The binder covered a mostly helical surface of Mini-ribonuclease 3 from Eubacteriaceae, where nonpolar patches lay among charged and polar side chains. It was a 74-residue minibinder that presented two helices joined by a loop.

Target sequence: MEKGQLKAKIKDFYPKNISRLEGKAFNPVNLAFMGDAIYESHVRRYVVLNHPKMKVSDLHRLCIRYVKATAQSKAVGVLHEGLTEDEKFIFRRGRNAATATAPKNTSIVEYKRATGFEAVIGYLFLTGAVNRMEDLIEKAVRILEAEKS

Starting binder sequence: DDEDEEEEDFREFEKKLVKLVIVVVYFVQQVEQRGDGGDRGERLREAILFIEVNFLFFLYEYREFLRRIRRRRR

Predicted structure:
Amino acid sequence: MEKGQLKAKIKDFYPKNISRLEGKAFNPVNLAFMGDAIYESHVRRYVVLNHPKMKVSDLHRLCIRYVKATAQSKAVGVLHEGLTEDEKFIFRRGRNAATATAPKNTSIVEYKRATGFEAVIGYLFLTGAVNRMEDLIEKAVRILEAEKS
Amino acid sequence: DDEDEEEEDFREFEKKLVKLVIVVVYFVQQVEQRGDGGDRGERLREAILFIEVNFLFFLYEYREFLRRIRRRRR
């Protein structure tokens, strides 16, 4: 059994990435749920590394500035032109699938756009496009850093 | 109804636990998938730190959840 065949068998035992076709058909609300978790984890890393002495209650408040729907809506507004055609398709599916009920202090338009952004991240995660995913997350954070002033 | 609101708070907290699991899986996958591209020990240490950071935030969120439950009982 060749080394490459053994690696293929090991991947079959563990959960695998889904195909791009499967990702495009995936429930976009569930993509957004996944993307929310991944995006928040990167924001948490970012704030902890840049504020190593800050206590957790202040770190939490700082994270909200990046993860709240209005921030995600702003970031995706800038990023949208640079999305691939597949990413734009997923963004539209996530935006359109978001419920009509928005959280307090958030417009329904911003909430839907945030859901679309998170769906793109979830799609890239599940299809294994992690480098692209992390690039988009980094760009989103940089956009929000540039806008804080 | 107060019991429905408490159940909703519990469900919202359960979602945070599921999200923590997703993050752990993600970082394990990064150590496995990127094993050839550099110092494996350094990537493992980074993944552990990242998991610890997310666990710190999870504990904070748990404390806030308990405070909300206590307020509802008054």

All structures and binding effects described here were computed, and experiments would be needed to confirm them.

The binder's first helix lay along the target's F33, M34, A37 and I38 and reached toward F125 and E134. Its second helix crossed the target's R44, R45 and V48 and continued to the stretch from V56 to C63. Each candidate was made from the current lead, the best design up to that point, and its substitutions were kept only if it improved on that lead. Substitutions always refer to the binder.

With Q30R and Q33E, both in the first helix, the predicted bond with the target was about as strong as in the starting design. The arginine kept the glutamine's contact with the target's V130 and added a salt bridge to E134, while binder position 33 had no lasting contact in either form. The new bridge may have added little because the binder's R34 already paired with E134.

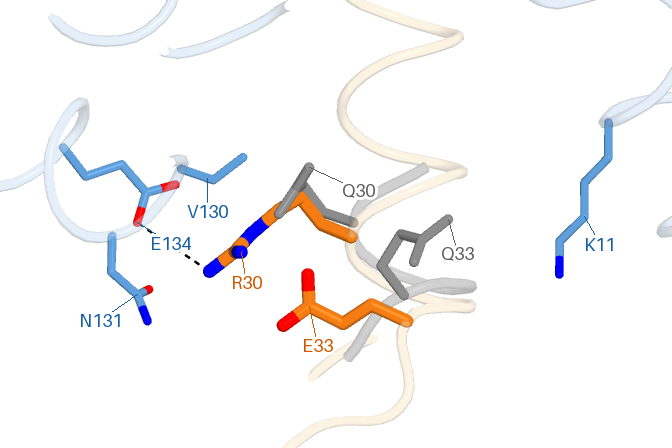
Q30R and Q33E near the target's V130, N131 and E134, with old side chains in gray, new ones in orange and target residues in blue. The close-ups each come from a single predicted structure, whose polar contacts are dashed; the description keeps to bonds found in a majority of the models.

The F57A candidate was judged far worse in predicted binding. In the second helix, the phenylalanine had nestled among the target's R44, V48, L59, H60 and C63. Alanine's methyl group could hardly fill that space, which probably explains why the candidate could not be placed reliably on the target.

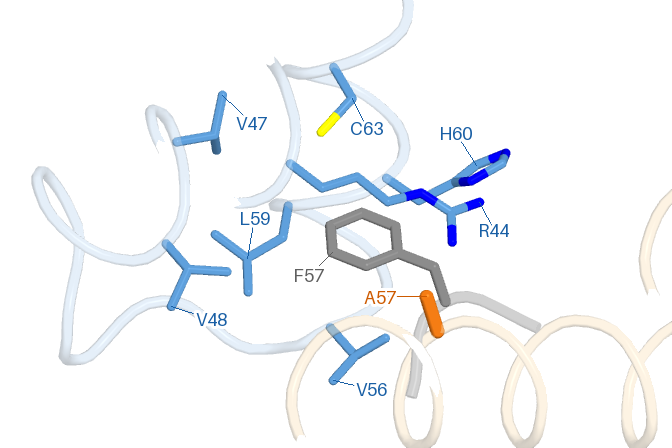
F57A among the target's R44, V48, L59, H60 and C63.

K19W, in the first helix, loosened the modelled grip greatly. Lysine had done two jobs, resting its carbon chain on the target's F33 and A37 while its charged tip paired with the target's D36. Tryptophan offered bulk without charge, and no dependable binding arrangement emerged.

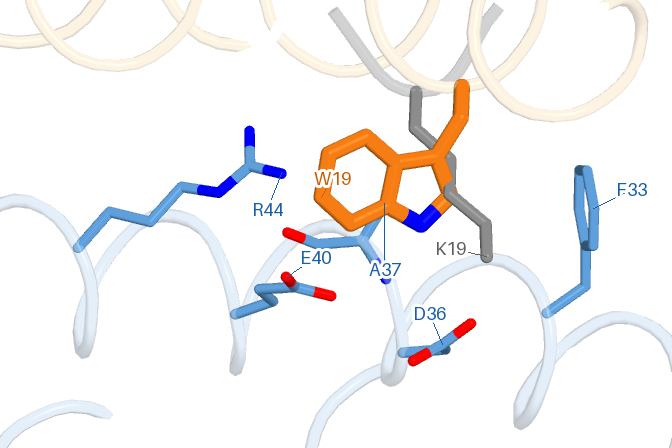
K19W beside the target's F33, D36 and A37.

With E46W and F57L in the second helix, the expected bond was much weaker than in the current lead. The first substitution removed the acid that had paired with the target's R45, and the second put a smaller, branched side chain in place of the ring beside V48 and L59. The complex became too uncertain to read, and the loss could not be assigned to either change alone.

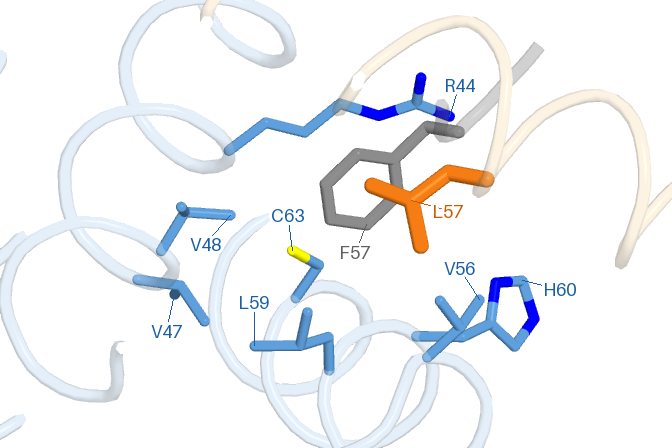
F57L with the target's R44, V48, L59 and H60.

Predicted binding for K19T was judged far worse. Threonine still touched the target's A37 but reached neither F33 nor D36, and the binder's I22 also lost touch with F33. A new contact between L49 of the binder and L49 of the target did not compensate. Since a small replacement and a large one had both fared badly, lysine's combination of reach and charge seemed to matter.

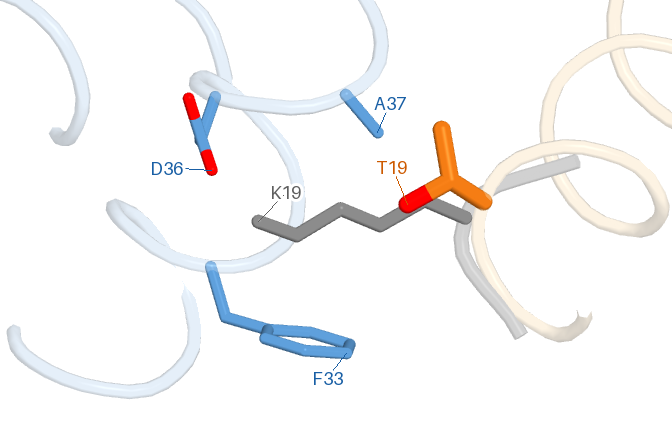
K19T next to the target's F33, D36 and A37.

I22A slackened the computed grip sharply. From the first helix, isoleucine had covered the target's F33, M34 and A37, a nonpolar patch well suited to a branched hydrocarbon. Alanine presumably left that patch poorly covered, and the binder's position became uncertain.

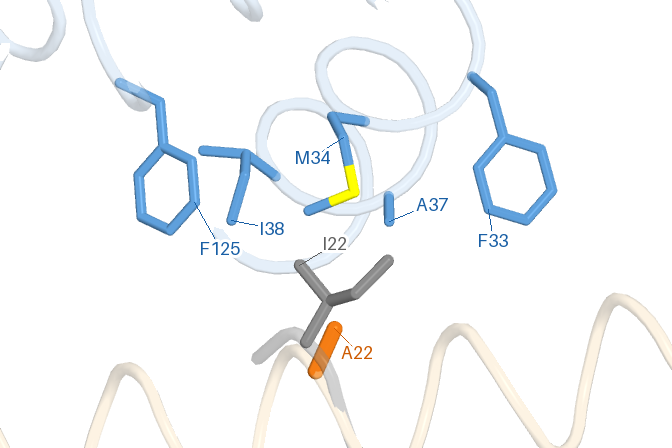
I22A facing the target's F33, M34, A37 and I38.

Together, K19R and F57Y gave a much weaker predicted bond. Both looked conservative, since arginine kept the charge that had paired with the target's D36 and tyrosine kept the ring that had sat beside L59 and H60. Yet each was larger than the residue it replaced, and no trustworthy complex was obtained. This pair could not show whether arginine alone was tolerated.

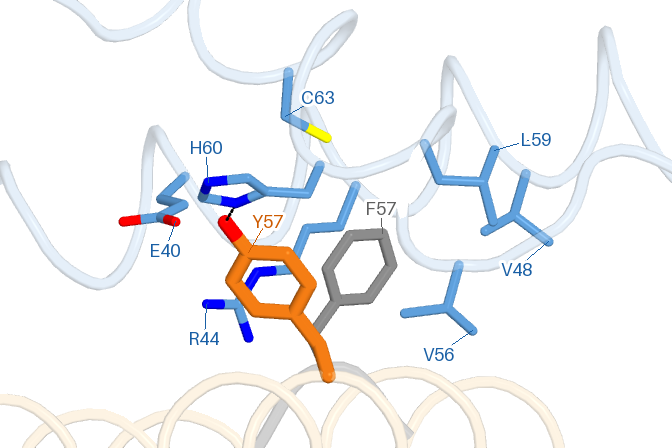
F57Y surrounded by the target's R44, V48, L59, H60 and C63.

The candidate carrying K19A, Y26L and Q30M, all in the first helix, was judged far worse in modelled binding. The binder's Y26 had lain against the target's I38, H42, F125 and M133 and hydrogen-bonded to H42 and E134, which leucine's side chain could not do. The lysine that paired with the target's D36 was also gone, and methionine replaced the glutamine beside V130. Without a settled placement, these effects could not be separated.

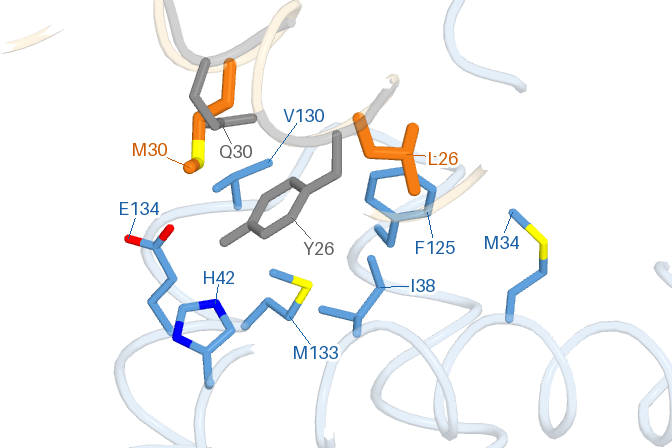
Y26L and Q30M near the target's I38, H42, F125, V130 and E134, with the variant laid onto the earlier design's pose.

F50A, in the second helix, tightened the predicted grip. Phenylalanine had leaned on the target's R45, whereas alanine only grazed it. The contacts did not explain the gain, although a bulky ring here may have hindered the seating of its neighbours. This candidate became the current lead.

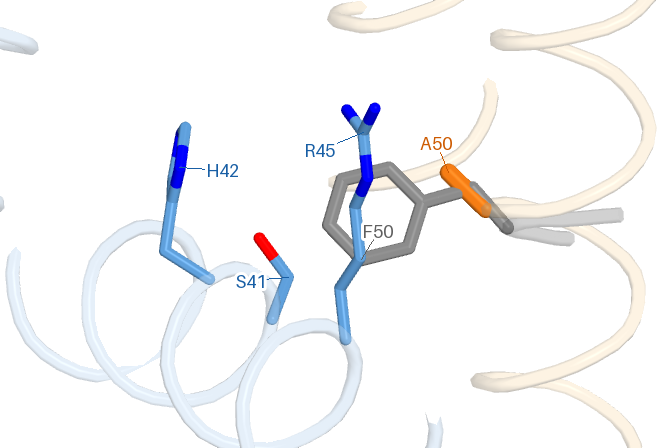
F50A near the target's S41, H42 and R45.

With K19A, I22V and D36L, the computed bond was weaker than in the new lead. Alanine merely brushed the target's F33 and A37 and could not pair with its D36. Valine touched M34, A37 and I38 but gave up isoleucine's contact with F33. In the loop, the binder's own D36 had paired with the target's K7, and leucine found no regular partner. The loss was milder than with K19T, so the cost of removing the lysine may have depended on its replacement and surroundings.

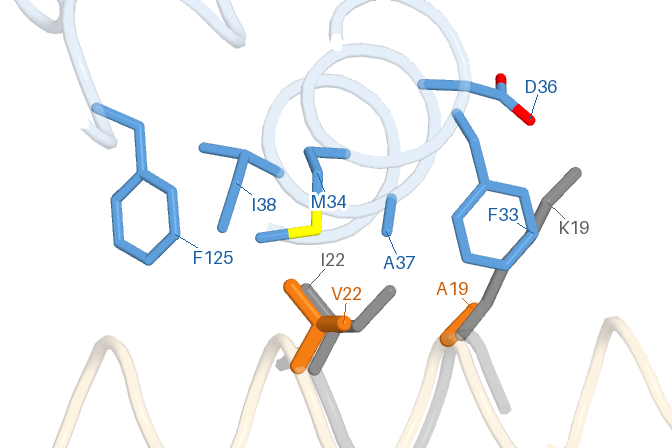
I22V and K19A opposite the target's F33, M34, D36, A37 and I38.

Binding of the R34H and F57W candidate was predicted to be far worse. The loop arginine had hydrogen-bonded to the target's N131 and formed a salt bridge with E134, a job ill suited to the shorter, mostly neutral histidine. Tryptophan may also have crowded the space between the target's V48 and H60. No credible complex was available to distinguish these explanations.

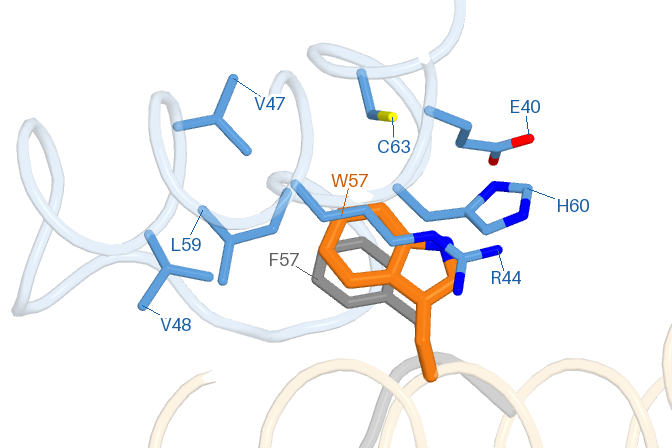
F57W amid the target's R44, V48, L59, H60 and C63.

N54D, in the second helix, neither tightened nor loosened the modelled grip appreciably. Asparagine had touched the target's S41 and hydrogen-bonded to R44, while aspartate added a hydrogen bond to S41 and made a salt bridge with R44. Elsewhere, the binder gained contacts with the target's I38 and R45, but its Y26 no longer rested against H42. The cost of drawing a charged group out of water may have offset the new pairing.

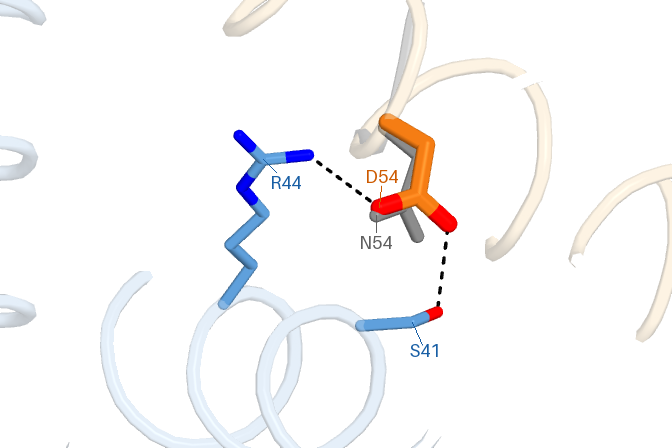
N54D beside the target's S41 and R44.

With D4E and D36G, the expected bond was about as strong as in the current lead. Position 4, early in the first helix, made no persistent contact either way. Glycine in the loop gave up the salt bridge to the target's K7, suggesting that this bridge contributed little.

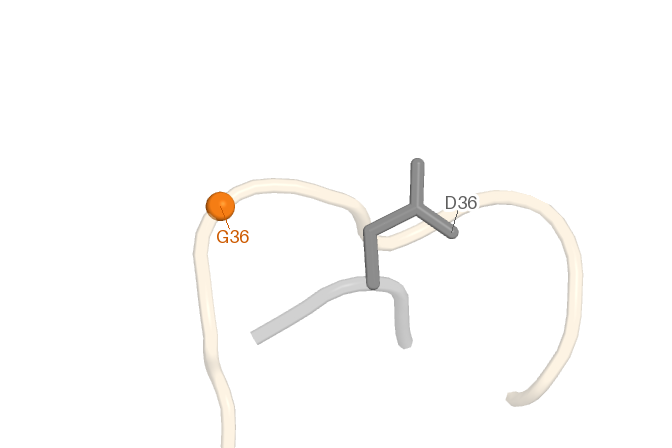
D36G, with the old binder laid onto the new pose and no target residue close enough to be drawn.

F57Y on its own was judged far worse in predicted binding. Adding just a hydroxyl to the ring that had sat among the target's R44, V48, L59, H60 and C63 left the binder without a reliable placement. Taken with the other replacements at this position, that suggested a snug site with little tolerance for a different size or a polar tip.

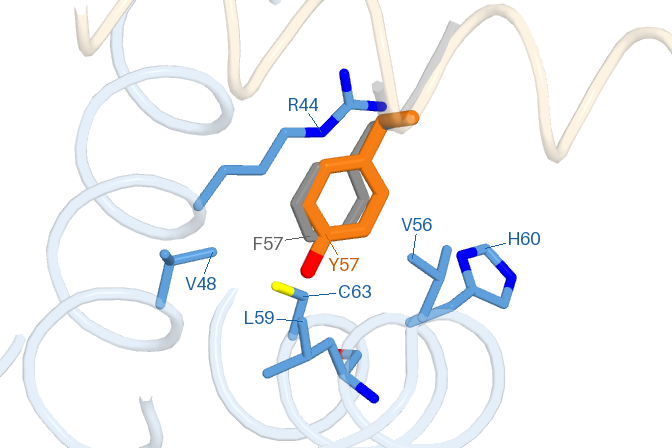
F57Y with the target's R44, V48, L59, H60 and C63.

V23A, in the first helix, loosened the computed grip. Valine had sat against the target's A37 and S41, but alanine only skimmed S41. Because these target side chains were small, the binder probably had to supply the volume that closed the gap.

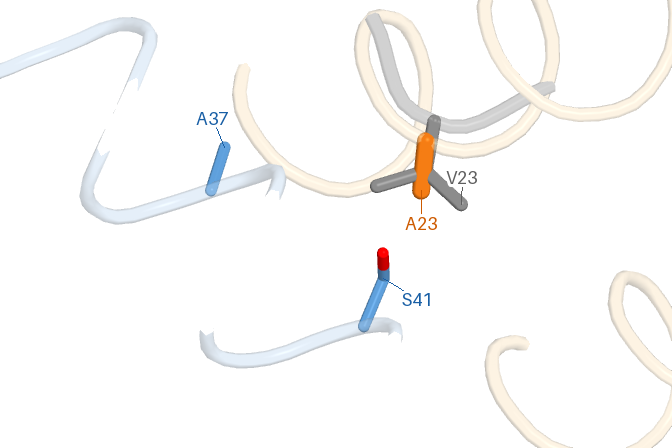
V23A across from the target's A37 and S41.

With G41E and V53I in the second helix, the predicted bond was stronger than in the current lead. Isoleucine kept valine's contacts with the target's R44 and V48 and also reached R45, plausibly using the arginines' carbon chains as a nonpolar surface. Binder position 41 stayed clear of the target, though glutamate may have steadied the helix better than glycine. Neither was tried alone, and both were carried forward.

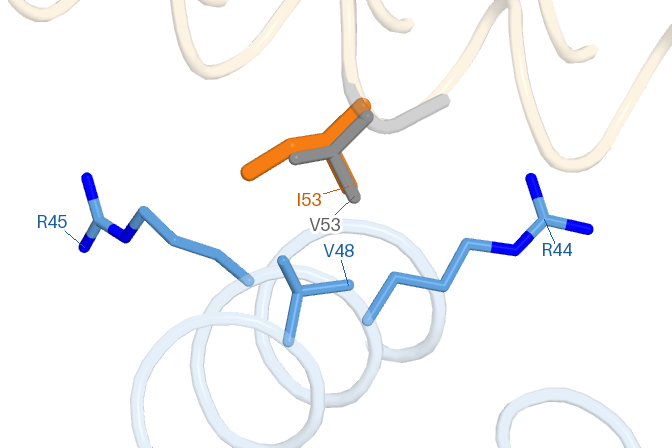
V53I against the target's R44, R45 and V48.

The candidate combining F27R, N54D and L56M was judged better in modelled binding. In the first helix, arginine replaced a ring's contact with the target's S41 by a hydrogen bond. From the second helix, aspartate also hydrogen-bonded to S41 and formed a salt bridge with R44, while methionine retained leucine's contact with the target's V56. N54D alone had made little difference earlier, so the gain may have come from the other changes or from the combination. All three entered the current lead.

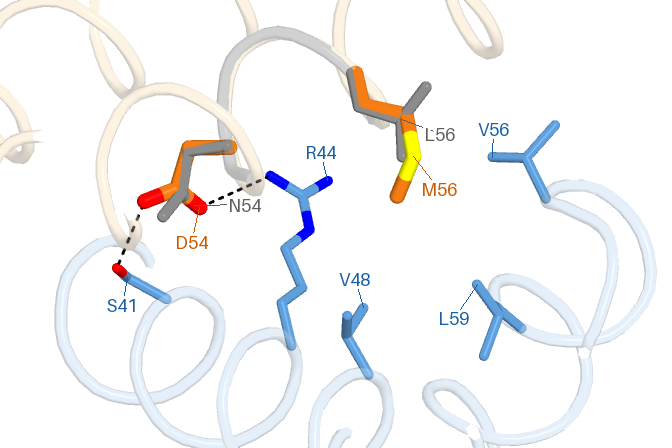
N54D and L56M near the target's S41, R44 and V56.

D4E and V28L in the first helix, with R40L in the second, left the expected grip essentially unchanged. None of these positions had a sustained contact with the target before or after substitution, consistent with the lack of effect.

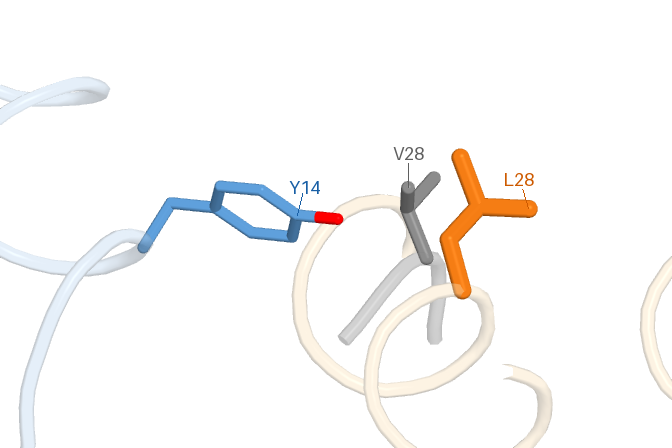
V28L in the vicinity of the target's Y14.

With Y26K and Q33V in the first helix, the predicted bond was weaker than in the current lead. Lysine still touched the target's I38 and F125 but lost tyrosine's contact with M133 and its hydrogen bonds to H42 and E134. Valine gave up a faint contact with the target's Y14. The binder's Q29 gained a hydrogen bond to the backbone of the target's P15, but its I22 left A37 and its D54 lost the bridge to R44. Loss of the tyrosine was the likelier cause, though it was not isolated.

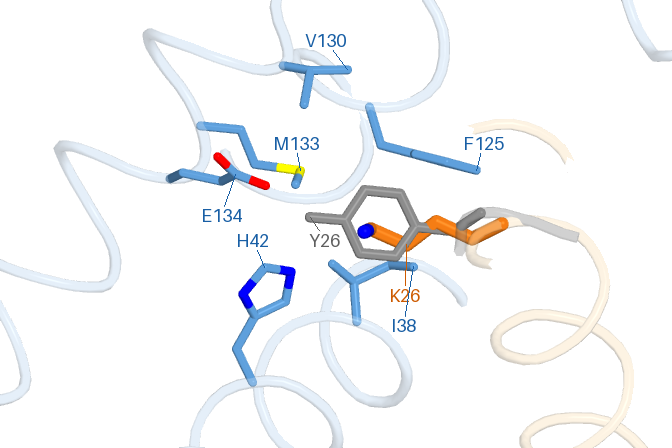
Y26K among the target's I38, H42, F125, M133 and E134.

The best design overall carried F27R, G41E, F50A, V53I, N54D and L56M. Its interface was modelled with confidence, and its predicted binding was far better than that of the starting design.

Final binder sequence: DDEDEEEEDFREFEKKLVKLVIVVVYRVQQVEQRGDGGDREERLREAILAIEIDFMFFLYEYREFLRRIRRRRR

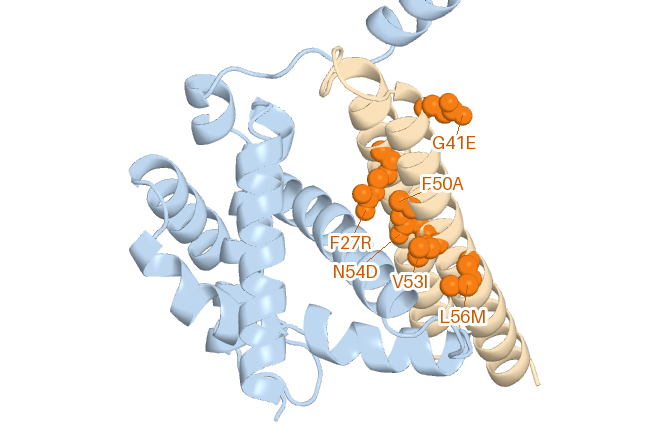
The whole final complex, with the target in pale blue, the binder in pale orange and the side chains that differ from the start as orange spheres.

On the binder's first helix, the predictions favored a long, positive lysine at 19 to span the target's F33 and D36, and branched nonpolar residues at 22 and 23 to cover the surface around A37. Tyrosine at 26 suited a site that offered both nonpolar contact and hydrogen bonds, and the loop's R34 remained paired with the target's E134. On the second helix, they favored phenylalanine at 57 above every replacement tried, along with a small residue at 50. With support only from combinations, they also favored isoleucine at 53, methionine at 56, and arginine at 27 and aspartate at 54 as polar partners for the target's S41 and R44.

The changes to avoid, by these predictions, were replacing the binder's F57 or K19, trimming I22 or V23 to alanine and, less certainly, giving up Y26. An extra salt bridge did not by itself improve computed binding, and close fit at the central contacts appeared to count for more.